Variants of an antibody Fv designed against Cupin

The target is Cupin, from Actinomycetes: MDANSLTTLARTLLEQAHEVSSGRAAHNLHGGRGRRLQQTVIALVRGEKLKEHENPGEATLQVIEGRVELAAGEDFVTLSAGEHAVIPQQRHSLHAQEDSVVLLSLVNNH

The starting heavy (HC) and light (LC) chains, each numbered sequentially, are: VH: QVQLVQSGAEVKKPGASVKVSCKAFGYTSTHYFIHWVRQAPGQGLEWVGWIYFRNGYANYAQKFQGRVTMTRDTSISTAYMELSRLRSDDTAVYYCARQLLTESYLDIWGQGTMVTVSS VL: DIQMTQSPSSVSASVGDRVTIACRASESIDDDVNWYQQRPGKAPQLLIYAASSLYSGVPSRFSGSGSGTDFTLTINSLQPEDFATYYCQQDVHINPTFGGGTKLEIK

Backbone model:
Amino acid sequence: MDANSLTTLARTLLEQAHEVSSGRAAHNLHGGRGRRLQQTVIALVRGEKLKEHENPGEATLQVIEGRVELAAGEDFVTLSAGEHAVIPQQRHSLHAQEDSVVLLSLVNNH
Amino acid sequence: QVQLVQSGAEVKKPGASVKVSCKAFGYTSTHYFIHWVRQAPGQGLEWVGWIYFRNGYANYAQKFQGRVTMTRDTSISTAYMELSRLRSDDTAVYYCARQLLTESYLDIWGQGTMVTVSS
Amino acid sequence: DIQMTQSPSSVSASVGDRVTIACRASESIDDDVNWYQQRPGKAPQLLIYAASSLYSGVPSRFSGSGSGTDFTLTINSLQPEDFATYYCQQDVHINPTFGGGTKLEIK
Repeated sequence: MDANSLTTLARTLLEQAHEVSSGRAAHNLHGGRGRRLQQTVIALVRGEKLKEHENPGEATLQVIEGRVELAAGEDFVTLSAGEHAVIPQQRHSLHAQEDSVVLLSLVNNH
Repeated sequence: QVQLVQSGAEVKKPGASVKVSCKAFGYTSTHYFIHWVRQAPGQGLEWVGWIYFRNGYANYAQKFQGRVTMTRDTSISTAYMELSRLRSDDTAVYYCARQLLTESYLDIWGQGTMVTVSS
Repeated sequence: DIQMTQSPSSVSASVGDRVTIACRASESIDDDVNWYQQRPGKAPQLLIYAASSLYSGVPSRFSGSGSGTDFTLTINSLQPEDFATYYCQQDVHINPTFGGGTKLEIK
């Protein structure tokens, strides 16, 4: 089994996010064809918003670095490094209050 | 029921500054962006910048960096755009437009504020 | 930045016609396109979001299609109130880019 440094990956992804116009960079940490659990690390430059989308199933958000605002309907929560939330199974969005890196974990129902 | 109402038309001389206001009615949440978009006579839409109403963080188009300041006053649900060192090619209608934090589009637009810069 | 190119820049049509307006992105943007209508002397109004989703209250004669780089707005059975300028806009990220607009005029 192989270990991954989330700290090193976060630093790398933030550097990449600053080099592109979208202000975002992502890395698929675990998942792919034939797997239900999907885990993605996402870096967001301060002020960037991850485009809203439907939650296909059970999902959680962990903040590795920085501070983000998670919104679903009229529910809003601010999360800092080391904090975690269950994402409601509904349309949601994420807004970076500072340079941030998050771990998104979700279960595909296929 | 939700609307954005902007301040009235302005006539300015080159080198002056203008401050346009945009007041939100019918929506009490602060979880939205106000974009400013301008349109010169007979021309298309040009994005100037946005402000996130809740925290006041703003981001500007490169063309306007250093000349534009966007602010807001949460107590009166009002956003402002101030453009300095005005020149004749700043003559345009300036619109404010709302983007809810949960959406990607500009759903509500103000009526526009004509800013005329002439000597 | 992502450039949005609209064509044609203007079109003349009659009431009852079917009109199609094109928008091309400089890079693939999935379905991250919105369409706005601007009647003369008025602010823009949202018509279509996510390339093909009809915004609340918009008549069903408006439709949008496309993904990737090529998008279209279609108006079936043109009405007098539809003579306006139409803009596409990318929303891949929070800093928008607008197309140059397509002016729809009465023939």

All structures and binding outcomes here are computed predictions, not experimental measurements.

Trial 1 makes LC Ile94Lys in CDR-L3, where isoleucine only grazes target Gly47 and Glu48. If tested, the variant is predicted to come out far ahead of the start, and it becomes the current lead. Lysine packs against both residues, hydrogen-bonds to the target Arg46 backbone and bonds to target Glu48 through its own backbone. This anchoring probably explains the gain, although contacts also shift elsewhere.

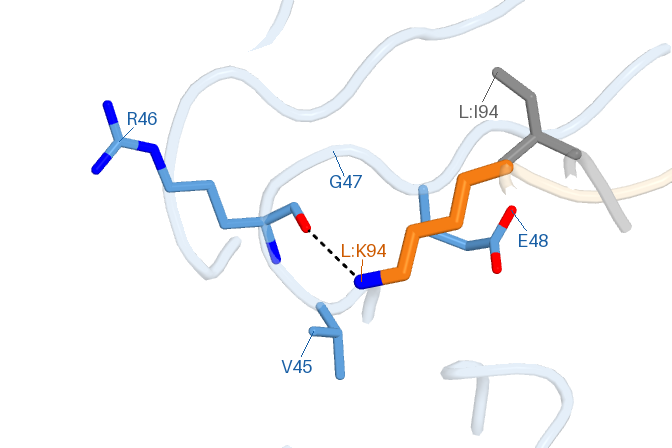
LC Ile94Lys, with the old side chain gray, the new one orange and target Arg46, Gly47 and Glu48 blue. Here and below, any dashes link polar atoms that lie close in one sampled model; some don't hold up in repeat predictions, and the text doesn't count them.

Trial 2 makes HC Leu101Thr in CDR-H3. Leucine rests against target Glu69, Phe76 and His95, with a backbone hydrogen bond to His95. The prediction marks this as probably a much worse binder, so leucine stays. Threonine makes only a backbone hydrogen bond to target Ser93 and seems too short and polar to cover the patch.

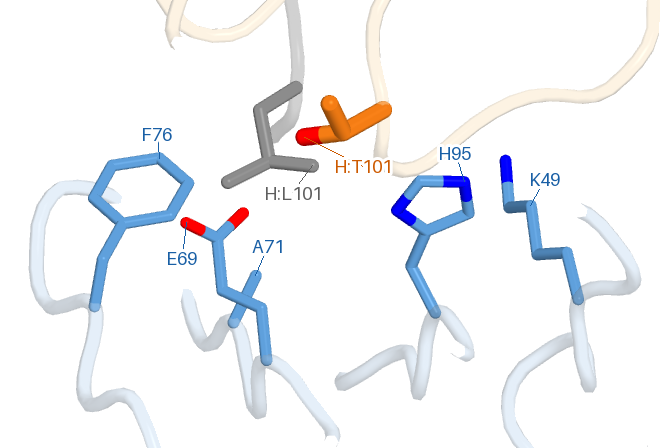
HC Leu101Thr beside target Glu69, Phe76 and His95.

Trial 3 makes HC Thr102Lys at a CDR-H3 position touching target Glu74. In the model, the mutant looks no different in strength, and threonine stays. Lysine forms a salt bridge with Glu74, whose benefit may be offset by the cost of desolvating the charges.

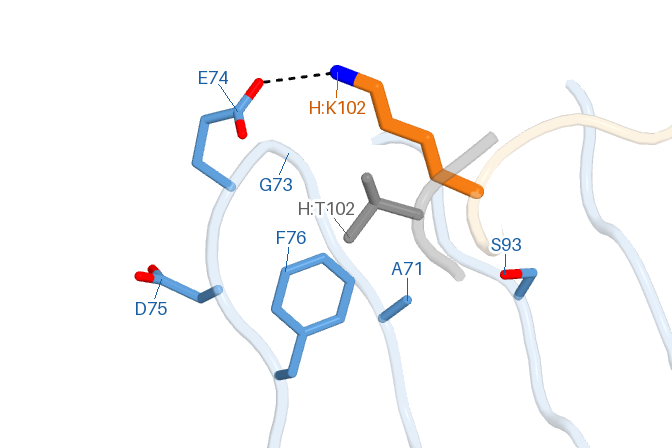
HC Thr102Lys near target Ala71, Gly73 and Glu74.

Trial 4 makes HC Tyr57Trp in CDR-H2, where tyrosine lies against target Arg46 and Gly47. If tested, it is expected to fall far behind the current lead, so it is dropped. Tryptophan keeps those contacts and adds target Ala96 and Gln97, while LC contacts with target His53 and Glu48 are lost. The larger ring may disturb how the Fv sits, though its own contacts do not explain the decline.

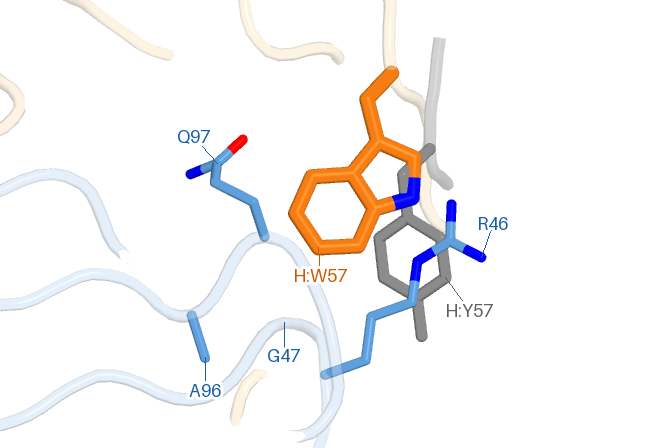
HC Tyr57Trp with target Arg46, Gly47, Ala96 and Gln97.

Trial 5 makes LC Lys94Pro, replacing the lysine that engages target Arg46, Gly47 and Glu48. This variant is rated as probably a far worse binder in the prediction, and lysine stays. Proline cannot be placed reliably. Its rigid ring and missing backbone NH plausibly disrupt the loop's hydrogen bonding.

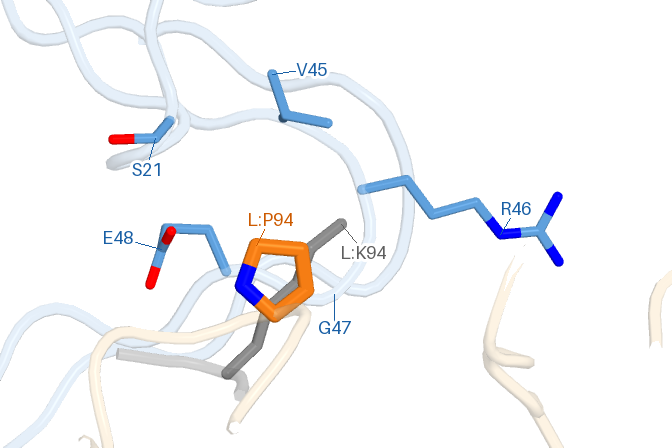
LC Lys94Pro beside target Arg46, Gly47 and Glu48.

Trial 6 makes LC Val92Phe in CDR-L3, where the valine backbone hydrogen-bonds to target Arg24. The modelled mutant looks like an improvement and becomes the current lead. Phenylalanine keeps that bond and packs against target Ser22. Neighboring LC His93 gains contact with target Ser21, although LC bonds to target His53 disappear. A flat ring may suit this target loop.

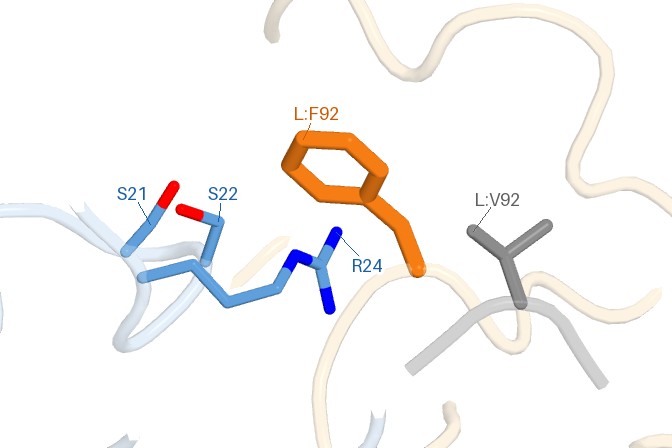
LC Val92Phe near target Ser21, Ser22 and Arg24.

Trial 7 makes LC Phe92Leu, replacing the ring that rests on target Ser22. In a test, it is expected to finish behind the current lead, so phenylalanine stays. Leucine retains only the backbone bond to target Arg24, suggesting that hydrophobicity alone is insufficient here.

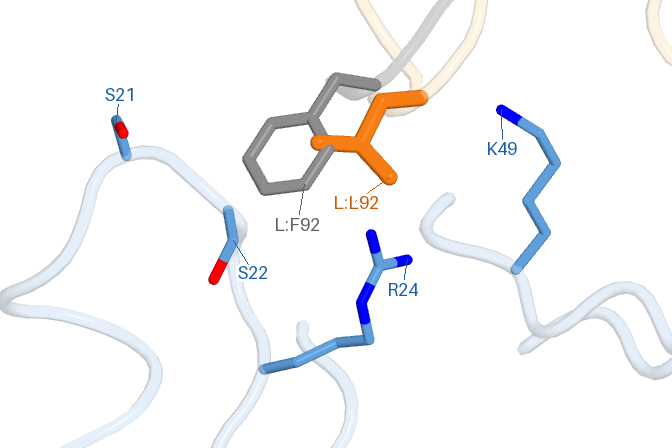
LC Phe92Leu with target Ser21, Ser22 and Arg24.

Trial 8 makes HC His31Leu in CDR-H1. Histidine hydrogen-bonds to target Glu69 and touches target Phe76. The computed verdict is probably a worse binder, and histidine stays. Leucine packs against target Glu74 and Phe76 but loses the hydrogen bond, and HC Leu101 loses its packing on target Glu69, Phe76 and His95. Either loss could contribute.

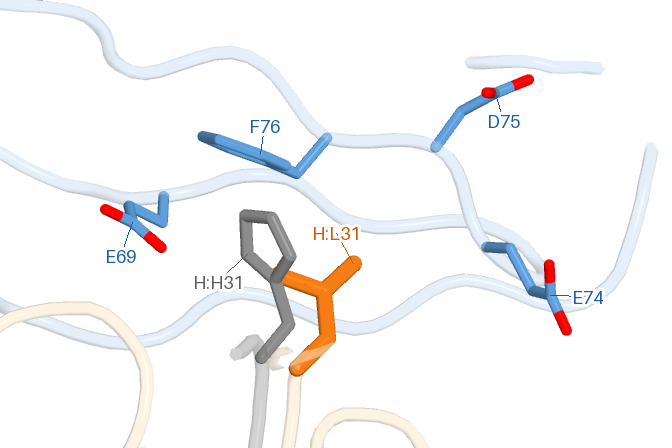
HC His31Leu beside target Glu69, Glu74 and Phe76.

Trial 9 makes LC Asp91Ser in CDR-L3. Aspartate forms a salt bridge with target Lys51 and a backbone hydrogen bond to target Lys49. As modelled, the mutant looks like a step backward and is dropped. Serine holds no stable target contact, probably because it lacks the charge and reach to pair with Lys51.

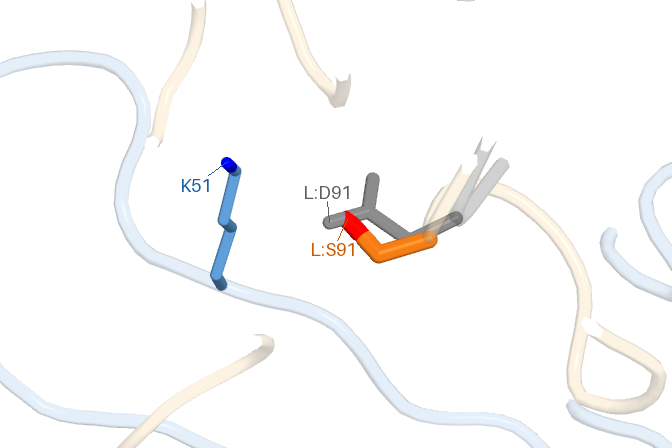
LC Asp91Ser near target Lys51.

Trial 10 makes LC His93Thr in CDR-L3. Histidine packs against target Ser21 and Ser22 and hydrogen-bonds to the Ser21 backbone. If tested, the variant is predicted to come out ahead, and it becomes the current lead. Threonine merely brushes target Ser21, Ser22, Glu48 and Lys49, so the contacts do not explain the gain. A smaller residue may let the loop settle more easily.

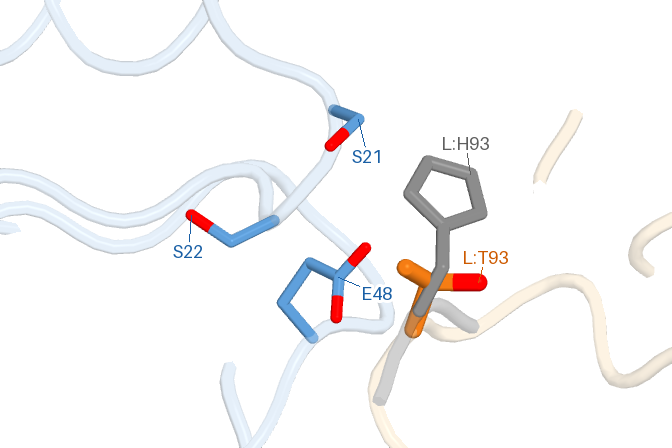
LC His93Thr with target Ser21, Ser22 and Glu48.

Trial 11 makes HC Leu101Ile. Leucine now covers target Glu69, Ala71, Phe76 and His95, with backbone bonds to target Ser93 and His95. The prediction labels this as probably a neutral change, and leucine stays. Isoleucine preserves all of these except the Ala71 contact, suggesting that a hydrophobe of the same size serves equally well.

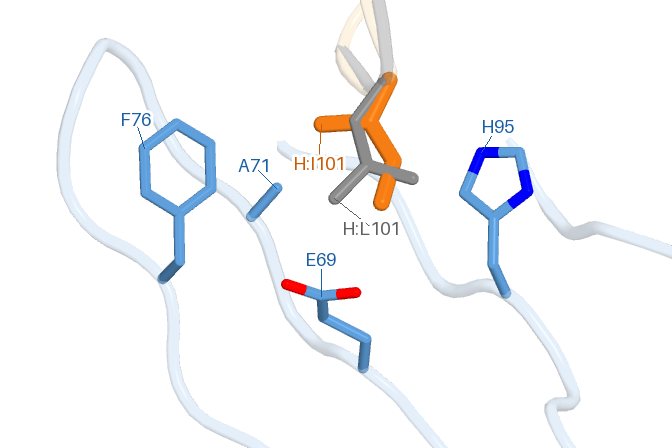
HC Leu101Ile beside target Glu69, Ala71, Phe76 and His95.

Trial 12 makes HC Phe33Tyr in CDR-H1, where phenylalanine leans on target His95. The modelled mutant looks like an even trade and is not kept. Tyrosine hydrogen-bonds to His95 instead, perhaps exchanging one interaction for another of similar value. New bonds elsewhere, to target Gln97 and Lys51, bring no evident advantage.

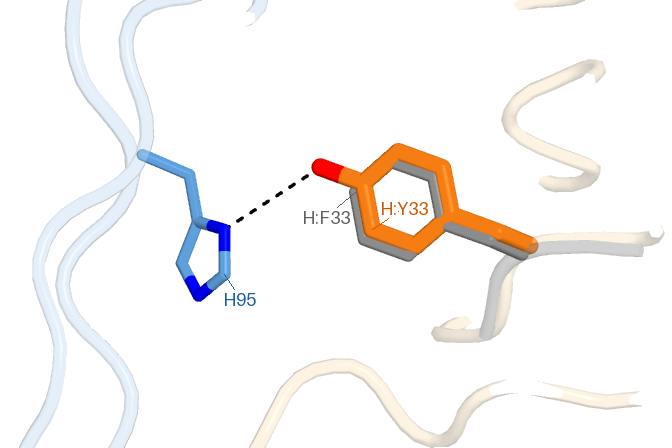
HC Phe33Tyr near target His95.

Trial 13 makes HC Glu103Gln in CDR-H3, where glutamate forms a salt bridge with target Arg91. If tested, it is expected to come out level with the current lead, and glutamate stays. Glutamine has no persistent target contact, but HC Ser104 gains a hydrogen bond to target Lys51, which may compensate.

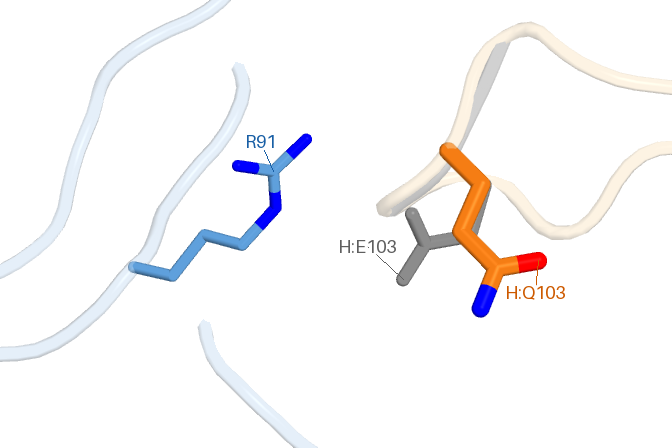
HC Glu103Gln with target Arg91.

Trial 14 makes LC Phe92His at the position contacting target Ser22 and Arg24. The computed rating is probably a neutral change, so phenylalanine stays. Histidine, like leucine, keeps only the backbone bond to Arg24. Since leucine fares worse, ring shape may matter more than the Ser22 contact itself.

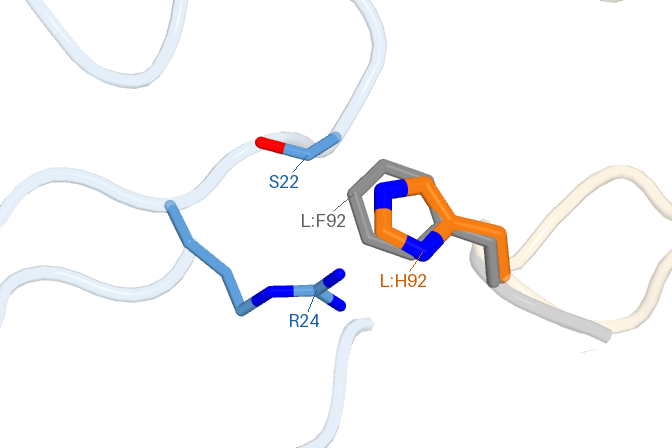
LC Phe92His beside target Ser22 and Arg24.

Trial 15 makes HC Glu103Ala, shortening the side chain paired with target Arg91. In the prediction, the mutant looks about as good as the current lead, which stands. Alanine makes no lasting target contact, and HC Ser104 again bonds to target Lys51. Together with glutamine, this suggests that the salt bridge is dispensable.

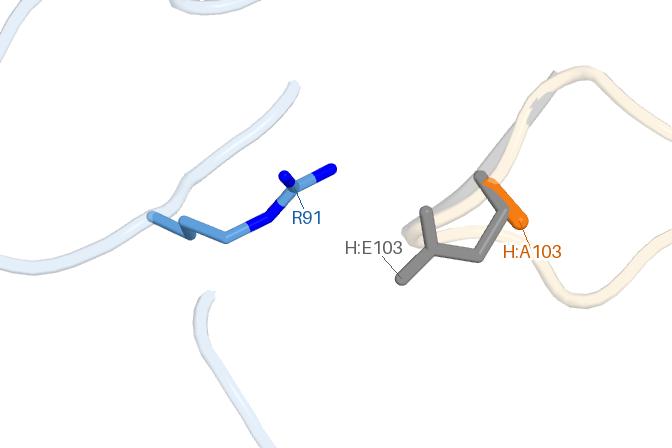
HC Glu103Ala near target Arg91.

The best design overall carries LC Val92Phe, His93Thr and Ile94Lys. It is predicted to bind far better than the start, with a confidently modelled interface. Its sequence is: VH: QVQLVQSGAEVKKPGASVKVSCKAFGYTSTHYFIHWVRQAPGQGLEWVGWIYFRNGYANYAQKFQGRVTMTRDTSISTAYMELSRLRSDDTAVYYCARQLLTESYLDIWGQGTMVTVSS VL: DIQMTQSPSSVSASVGDRVTIACRASESIDDDVNWYQQRPGKAPQLLIYAASSLYSGVPSRFSGSGSGTDFTLTINSLQPEDFATYYCQQDFTKNPTFGGGTKLEIK

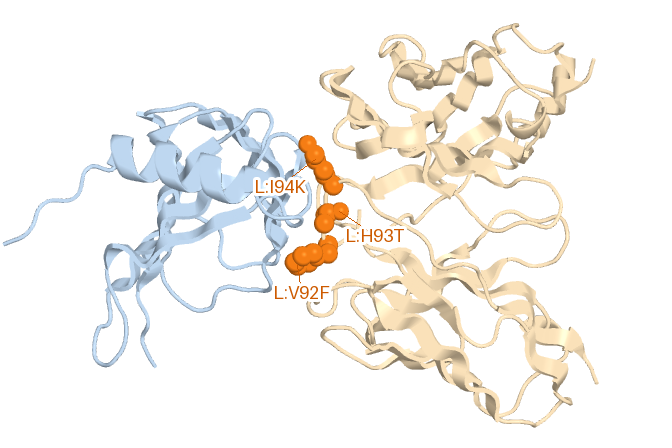
The final complex, with the target pale blue, the binder pale orange and side chains that differ from the start as orange spheres.

Against this target, the predictions favor an interface carried by CDR-L3 and CDR-H3, with support from CDR-H1. In CDR-L3, they favor lysine at LC 94 to engage target Arg46 through Glu48, and aspartate at LC 91 to pair with target Lys51. Between these, LC 92 does best with a flat ring such as phenylalanine or histidine, and LC 93 prefers threonine to histidine. HC 101 calls for leucine or isoleucine over target Glu69, Phe76 and His95, alongside a histidine at HC 31 that hydrogen-bonds to Glu69.

The predictions disfavor proline at LC 94, a short polar residue at HC 101 and tryptophan in place of HC Tyr57 most strongly, followed by serine at LC 91 and leucine at LC 92 or HC 31. HC 33, 102 and 103 tolerate the changes tried. Salt bridges differ in apparent value: the one from LC 91 seems worth keeping, whereas adding one to target Glu74 or removing one from target Arg91 leaves predicted binding about the same.